# Mutations at a nanobody interface with an Mrr-like domain protein

A phenylalanine on a helix was the only aromatic residue in a binding site rich in lysine and glutamate. It belonged to the target, a restriction system protein Mrr-like N-terminal domain-containing protein.

Target sequence: MKKRRKKVAEGEEEPWTKVELLSYLKDAIPYQRILLAALAQVGKEPATSKQVIFLMNEIAKRRPSEGIDKKITGRQIAGARGGLKLRRKQLNKEDIIESSWSSNERDYIYKIKDDYKQIVIDWVKGEKLWIKEEIG

Starting nanobody: QVQLQESGGGLVEAGGSLRLSCLGSGLFDILNRFGWFRQAPGKEREFVASITRITGSTNYADSVKGRFTISRDNAKNTVYLQMSSLKPEDTAVYYCAGSLLPSFDVWGQGTQVTVSS

Predicted structure:
Amino acid sequence: MKKRRKKVAEGEEEPWTKVELLSYLKDAIPYQRILLAALAQVGKEPATSKQVIFLMNEIAKRRPSEGIDKKITGRQIAGARGGLKLRRKQLNKEDIIESSWSSNERDYIYKIKDDYKQIVIDWVKGEKLWIKEEIG
Amino acid sequence: QVQLQESGGGLVEAGGSLRLSCLGSGLFDILNRFGWFRQAPGKEREFVASITRITGSTNYADSVKGRFTISRDNAKNTVYLQMSSLKPEDTAVYYCAGSLLPSFDVWGQGTQVTVSS
Repeated sequence: MKKRRKKVAEGEEEPWTKVELLSYLKDAIPYQRILLAALAQVGKEPATSKQVIFLMNEIAKRRPSEGIDKKITGRQIAGARGGLKLRRKQLNKEDIIESSWSSNERDYIYKIKDDYKQIVIDWVKGEKLWIKEEIG
Repeated sequence: QVQLQESGGGLVEAGGSLRLSCLGSGLFDILNRFGWFRQAPGKEREFVASITRITGSTNYADSVKGRFTISRDNAKNTVYLQMSSLKPEDTAVYYCAGSLLPSFDVWGQGTQVTVSS
């Protein structure tokens, strides 16, 4: 009797190639650009909503050309993620952002998936949204 | 604004133990990395231990491995350094530090630890 191996089905969404991801990032709007820039600069550790909001506001302040003149809150994270999700779903591509609830922080935590992190970092630097050396 | 305040320093005999505390105030929740540093008279400040906020990943200087333990209680905005098997060479001012980005850029005022032989 032949043994059957079962795999847990992966989601139907496909991984990104570098070219596909860069094309996707090119069309990001200001709140999406600022969100991605914040997540790119946090390092390898995940970041809470509070940390992401803080960094988004710091980036927006230092990059007035992005046209963001209101204080960024958690609504802007949700809105930016929603817009990114709509576009990636149309392309049948997986989310590049991991998120989960942290009971210890009583907050959501976020990170850019490891496979895409360096691509996003390089893109953020090329878009002049890297502010890490300016904070201090 | 974030402010860090150390406590728990003092005089202790060699072989003894102390627990240092670092209480954060203000926007302490923004920091994602915490550390302890120390500076003995006439020496440069040196790294002792660090811990990350979310994952709790730790790192220790070789001179304190196995004797010191860093921990944090994010609900209380507090970072701890448990020091055991203390030696006279551990005598120093101990500083708590924190950062959001890779470099440590928020510092406490320090607490004196003196280990008598």

Nothing was measured experimentally; all structures and binding effects were computational predictions. Numbering is sequential along each chain and follows no antibody scheme.

Initially, the nanobody's CDR1 loop met target Lys50, Gln51 and Phe54, while CDR2 lay against target Glu45, Pro46, Glu105 and Ile109. CDR3 rested on a helical surface that included target Phe54, Leu55, Lys132 and Ile135. Each candidate was made from, and compared with, the best design so far, called the parent.

## Ile54→Trp

The Ile54→Trp candidate was predicted to bind more weakly than the parent. This CDR2 isoleucine had nestled against target Pro46, Glu105 and Ile109. Tryptophan yielded no reliable pose, possibly because its ring system was too bulky for that space.

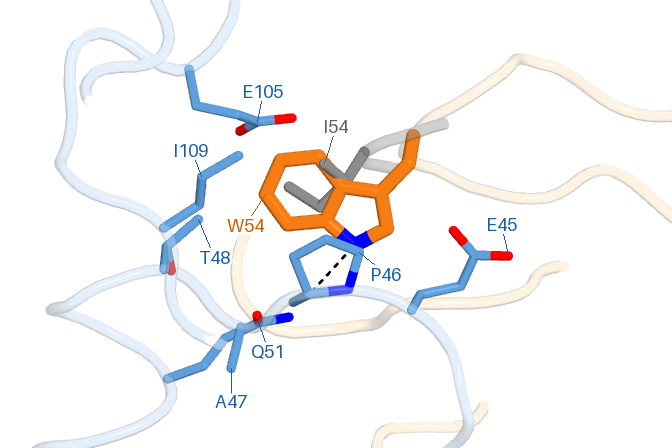
Ile54→Trp, with the old side chain gray, the new one orange and target residues, including Pro46, Glu105 and Ile109, blue. The close-ups each come from a single predicted structure, whose polar contacts are dashed; the text counts only contacts that most of the models share.

## Thr52→Tyr

With Thr52→Tyr in CDR2, the binder was expected to underperform the parent. Threonine had rested against target Glu45, whereas the candidate could not be placed with confidence, suggesting little room for a ring here.

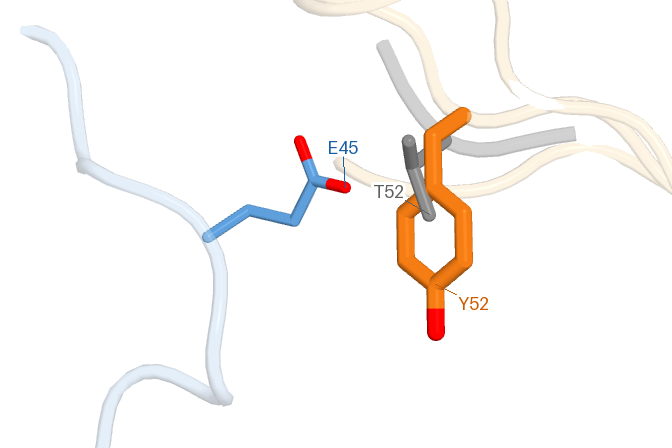
Thr52→Tyr beside target Glu45.

## Leu31→Thr

The modelled grip loosened with Leu31→Thr in CDR1. Leucine had hydrogen-bonded to target Gln51 through its backbone, which threonine could also do in principle, so the contacts did not explain why the pose became uncertain.

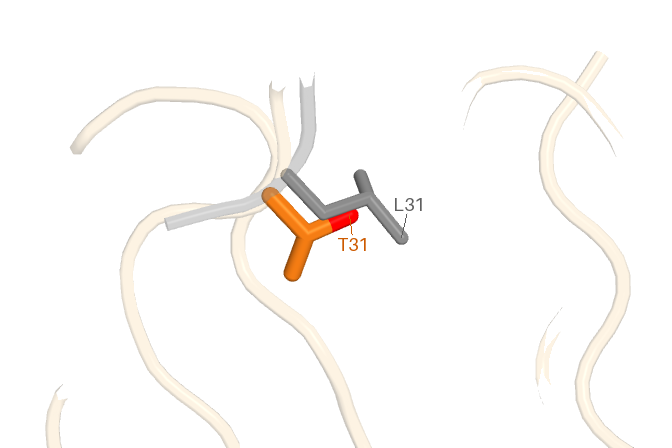
Leu31→Thr, with no target residue near enough to draw.

## Leu31→Tyr, Asn32→Asp, Arg53→Lys and Pro102→Ile

For Leu31→Tyr, Asn32→Asp, Arg53→Lys and Pro102→Ile together, the prediction was greatly weakened binding. In the parent, Leu31 and Asn32 lay by target Gln51, Arg53 formed a salt bridge with target Glu105, and Pro102 leaned on target Lys132. No dependable pose emerged, and no single mutation could be blamed.

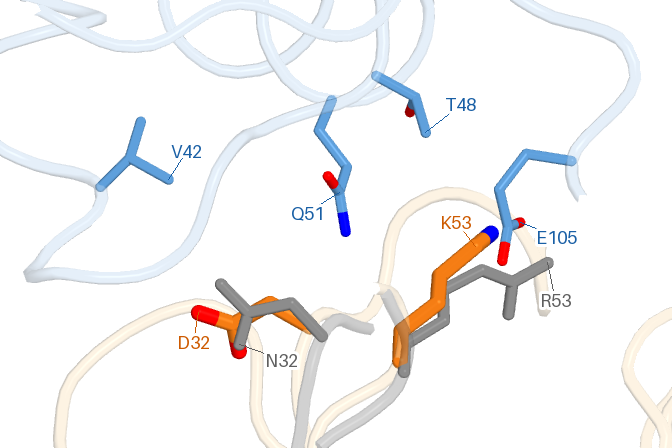
Arg53→Lys and Asn32→Asp with target Val42, Thr48, Gln51 and Glu105.

## Pro102→Lys

Judged against the parent, the Pro102→Lys candidate had a firmer predicted hold. Proline had packed against target Lys132, whereas lysine only brushed that residue, Glu133 and Ile135. Its CDR3 neighbor Leu101, however, gained a backbone hydrogen bond to target Lys132, while Leu100 lost its packing with target Gln51. Removing the rigid proline may have let the loop settle differently. This candidate became the parent.

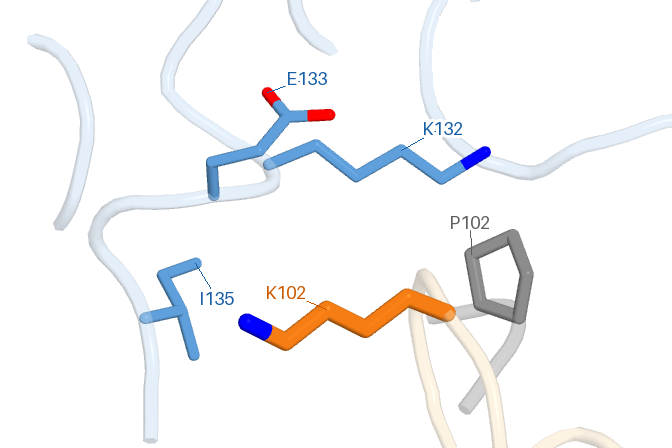
Pro102→Lys with target Lys132, Glu133 and Ile135.

## Ile30→Val, Thr55→Arg, Ser99→Gly and Lys102→Pro

The candidate combining Ile30→Val, Thr55→Arg, Ser99→Gly and Lys102→Pro was predicted to bind far more weakly. It restored the proline and altered contacts with target Gln51 and Phe54 (from Ile30) and Glu45 (from Thr55); Ser99 had no stable partner. Without a trustworthy pose, the effects could not be separated.

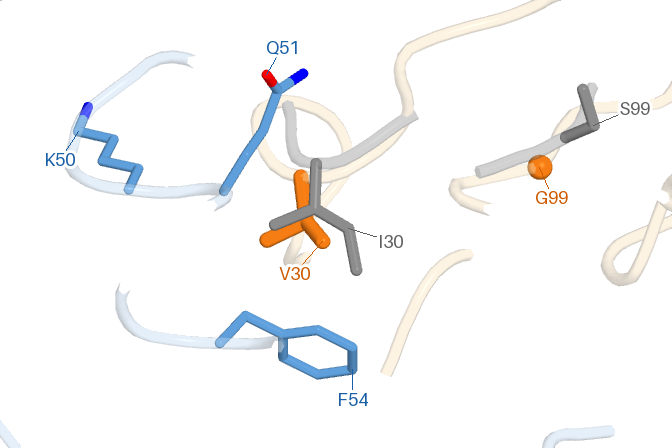
Ile30→Val and Ser99→Gly with target Lys50, Gln51 and Phe54.

## Ile30→Val

With only Ile30→Val in place, the modelled binder roughly matched the parent, which was retained. Valine kept the backbone hydrogen bond to target Gln51 and the packing against target Phe54, although Leu101 lost its bond to target Lys132. Isoleucine's extra carbon seemed dispensable.

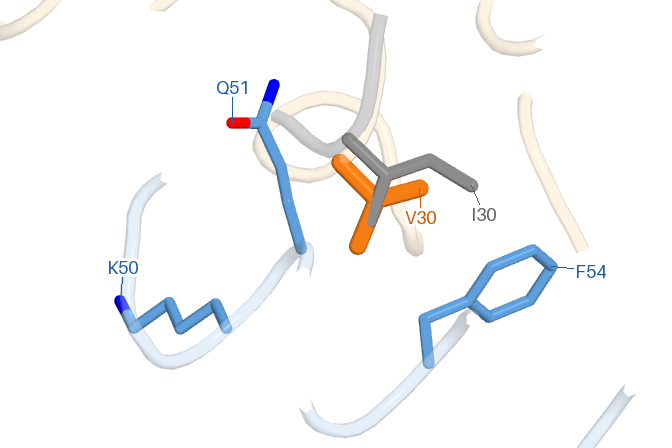
Ile30→Val with target Lys50, Gln51 and Phe54.

## Leu31→Tyr, Thr52→Ala, Thr55→Asn and Leu101→Phe

The computed grip loosened sharply with Leu31→Tyr, Thr52→Ala, Thr55→Asn and Leu101→Phe. Both threonines had hydrogen-bonded to target Glu45, and Leu101 had sat among target Gln41, Leu55, Lys132 and Ile135. Lost hydroxyls or added bulk could each account for the absence of a convincing pose.

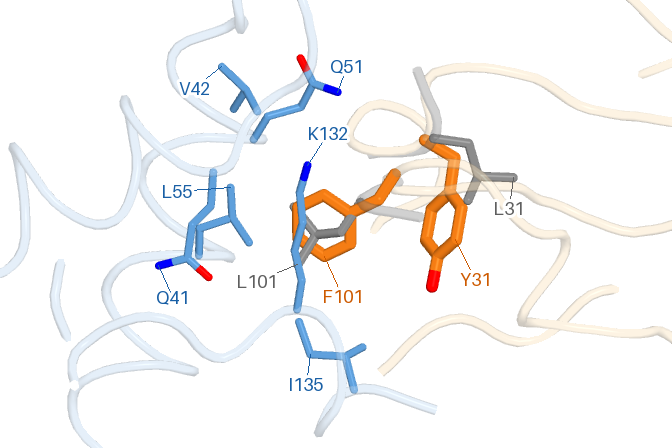
Leu101→Phe and Leu31→Tyr with target residues including Gln51, Leu55 and Ile135.

## Asn32→Thr, Thr52→Tyr, Ile54→Lys and Lys102→Asp

For Asn32→Thr, Thr52→Tyr, Ile54→Lys and Lys102→Asp, predicted binding was much weakened, and the pose was unresolved. Asn32 had hydrogen-bonded to the backbone of target Val42, and Ile54 had made largely nonpolar contacts, which generally suit a charge poorly. The set also included the tyrosine already disfavored alone, leaving several plausible causes.

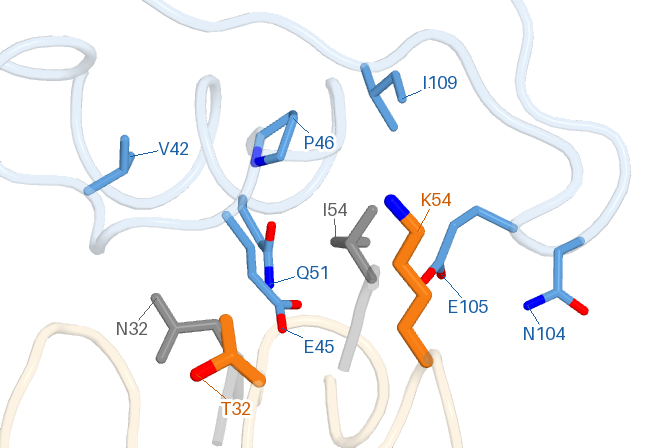
Ile54→Lys and Asn32→Thr with target residues including Val42, Pro46 and Ile109.

## Asp29→Arg, Ile30→Phe, Asn32→Lys and Lys102→Arg

Against the parent, the candidate carrying Asp29→Arg, Ile30→Phe, Asn32→Lys and Lys102→Arg had a far looser predicted hold. Asp29 had formed a salt bridge with target Lys50, so added positive charge in CDR1 may have been repelled. No reliable pose supported that reading, and the other mutations could also have contributed.

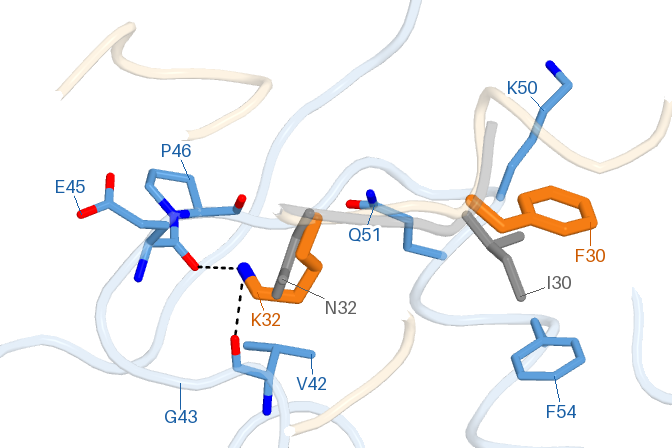
Ile30→Phe and Asn32→Lys with target residues including Val42, Lys50 and Phe54.

## Leu101→Asn

The Leu101→Asn candidate was computed to bind far more weakly than the parent. Leucine had lain against target Gln41, Leu55, Lys132 and Ile135. Asparagine, similar in size but polar, gave no credible pose, suggesting that this patch needed a hydrophobic partner.

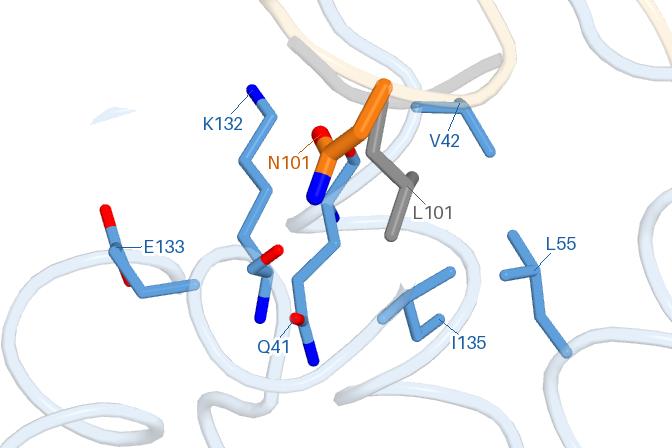
Leu101→Asn, overlaid on the parent's pose, with target residues including Leu55, Lys132 and Ile135.

## Asp29→Glu

With Asp29→Glu in place, the binder was expected to perform about as well as the parent. The salt bridge to target Lys50 gave way to packing against the same lysine, apparently an even exchange. The parent was kept.

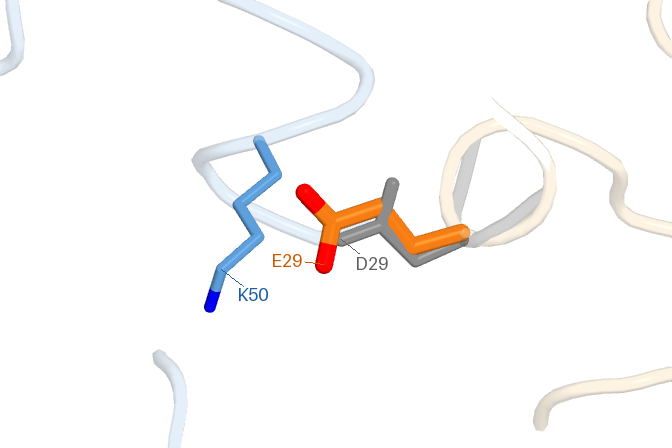
Asp29→Glu beside target Lys50.

## Asp29→Glu, Ile30→Val, Thr55→Glu and Asp105→Ser

The predicted grip tightened with Asp29→Glu, Ile30→Val, Thr55→Glu and Asp105→Ser, and all were carried forward. Glu29 and Val30 rested against target Lys50 and Phe54, respectively. Glu55 kept a backbone hydrogen bond to target Glu45 despite their like charges, and Ile54 gained packing and a backbone bond there. CDR3 lost some contacts, and its Ser105, like the aspartate before it, only grazed target Gly136.

The first two mutations had each been neutral alone, which pointed to the other two or to a combined effect, but none was isolated as the cause.

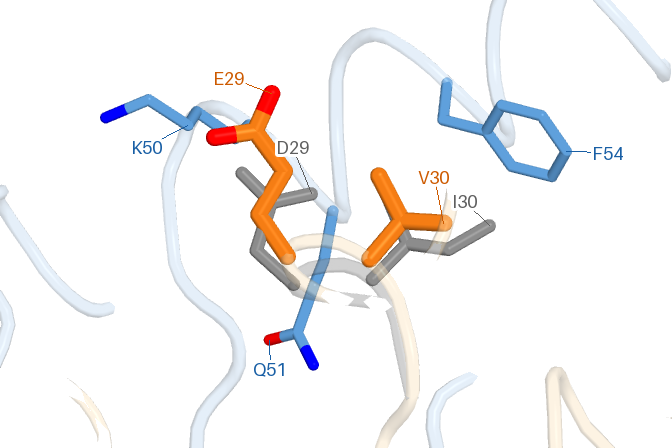
Ile30→Val and Asp29→Glu with target Lys50, Gln51 and Phe54.

## Glu55→Tyr

For Glu55→Tyr, the prediction was improved binding, and the candidate became the parent. Tyrosine preserved the backbone bond and packing with target Glu45, removed the like charge and extended onto target Pro46. Aromatic rings often stack well against proline, so both relieved repulsion and added packing plausibly helped. In CDR3, Leu101 and Lys102 also gained backbone hydrogen bonds with the backbone of target Gly136.

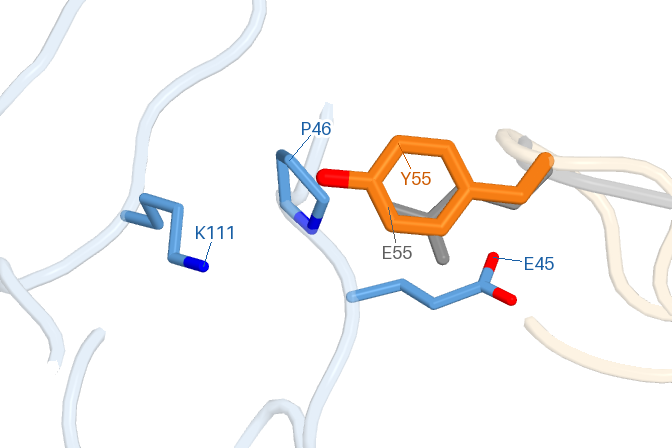
Glu55→Tyr with target Glu45, Pro46 and Lys111.

## Ile54→Tyr

Judged against the parent, the Ile54→Tyr candidate's modelled hold was far looser. Tyrosine still reached target Pro46 and Ile109, but neither it nor Arg53 packed against target Glu105 any longer, and the CDR3 bonds to target Gly136 disappeared. New contacts elsewhere did not compensate. As with tryptophan, a large ring seemed to fit poorly.

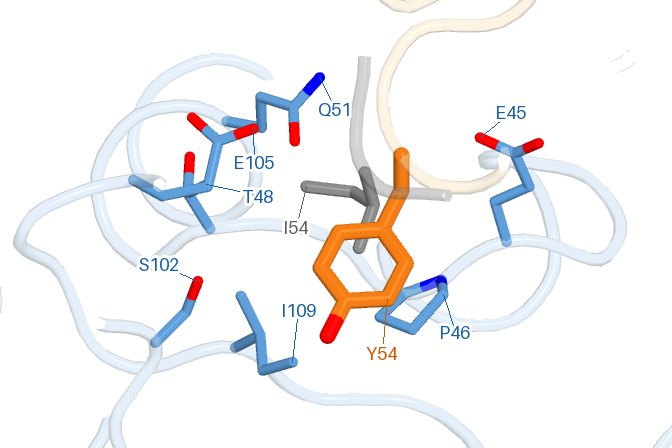
Ile54→Tyr with target residues including Glu45, Pro46, Glu105 and Ile109.

## Tyr55→Thr

The Tyr55→Thr candidate was predicted to bind far more weakly than the parent. Threonine hydrogen-bonded to target Glu45 but did not pack against target Pro46, and Thr52 and Ile54 lost their bonds to that glutamate. Because threonine is also uncharged, tyrosine's advantage probably went beyond relieving repulsion.

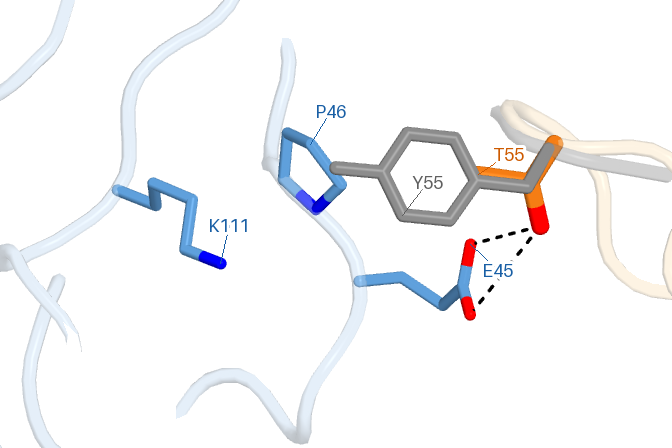
Tyr55→Thr with target Glu45, Pro46 and Lys111.

## Arg53→Asn

With Arg53→Asn in place, the binder was expected to fall far short of the parent. Arginine had lain along target Glu105 and formed a salt bridge with it, whereas the shorter, neutral asparagine only skimmed the surface. The CDR3 backbone bonds to target Gly136 were also lost. Both reach and charge may have mattered.

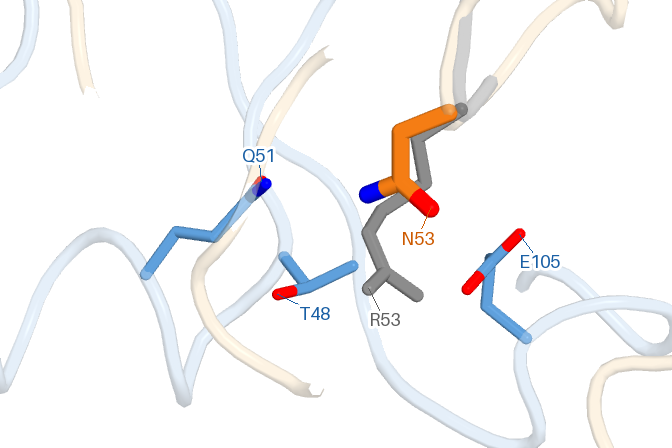
Arg53→Asn with target Thr48, Gln51 and Glu105.

## Val30→Asp

The computed grip loosened greatly with Val30→Asp. Valine had packed against target Gln51 and Phe54; aspartate made a backbone bond to the former and still touched the latter. Holding a carboxylate against a nonpolar ring probably carried a desolvation cost, and the CDR3 bonds to target Gly136 again vanished.

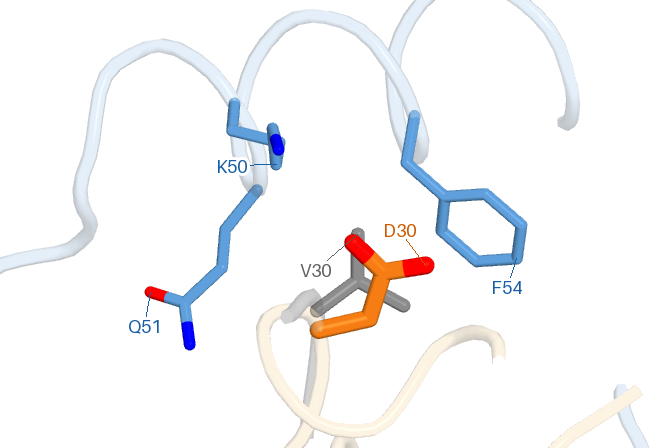
Val30→Asp with target Lys50, Gln51 and Phe54.

## The resulting design and the target's preferences

The best design was the Glu55→Tyr candidate, predicted to bind far better than the starting nanobody and modelled with a confident interface. Relative to the start, it carried Asp29→Glu, Ile30→Val, Thr55→Tyr, Pro102→Lys and Asp105→Ser.

Final nanobody: QVQLQESGGGLVEAGGSLRLSCLGSGLFEVLNRFGWFRQAPGKEREFVASITRIYGSTNYADSVKGRFTISRDNAKNTVYLQMSSLKPEDTAVYYCAGSLLKSFSVWGQGTQVTVSS

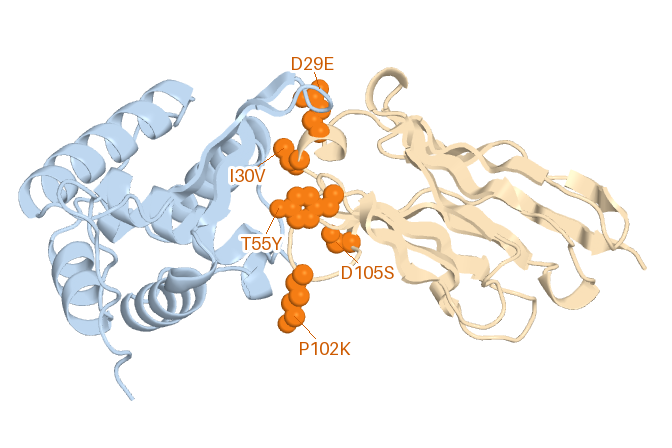
The final complex, with the target pale blue, the binder pale orange and side chains differing from the start as orange spheres.

The predictions favored a CDR2 with a small residue, Thr52, beside target Glu45; a long cation, Arg53, against target Glu105; an aliphatic Ile54 by target Pro46 and Ile109; and an aromatic Tyr55 over target Glu45 and Pro46. Framework Arg72 added a salt bridge to target Glu105. On the helical surface, they favored hydrophobic partners: valine or isoleucine at binder position 30 for target Phe54, and Leu101 for target Leu55 and Ile135. Elsewhere in the binder, leucine was preferred to threonine at position 31 and lysine to proline at 102, while either acidic residue served at 29.

The changes to avoid, by the same predictions, were large rings at binder positions 52 and 54, a short neutral residue at 53, a return to threonine at 55, a negative charge at 30 and a polar side chain at 101.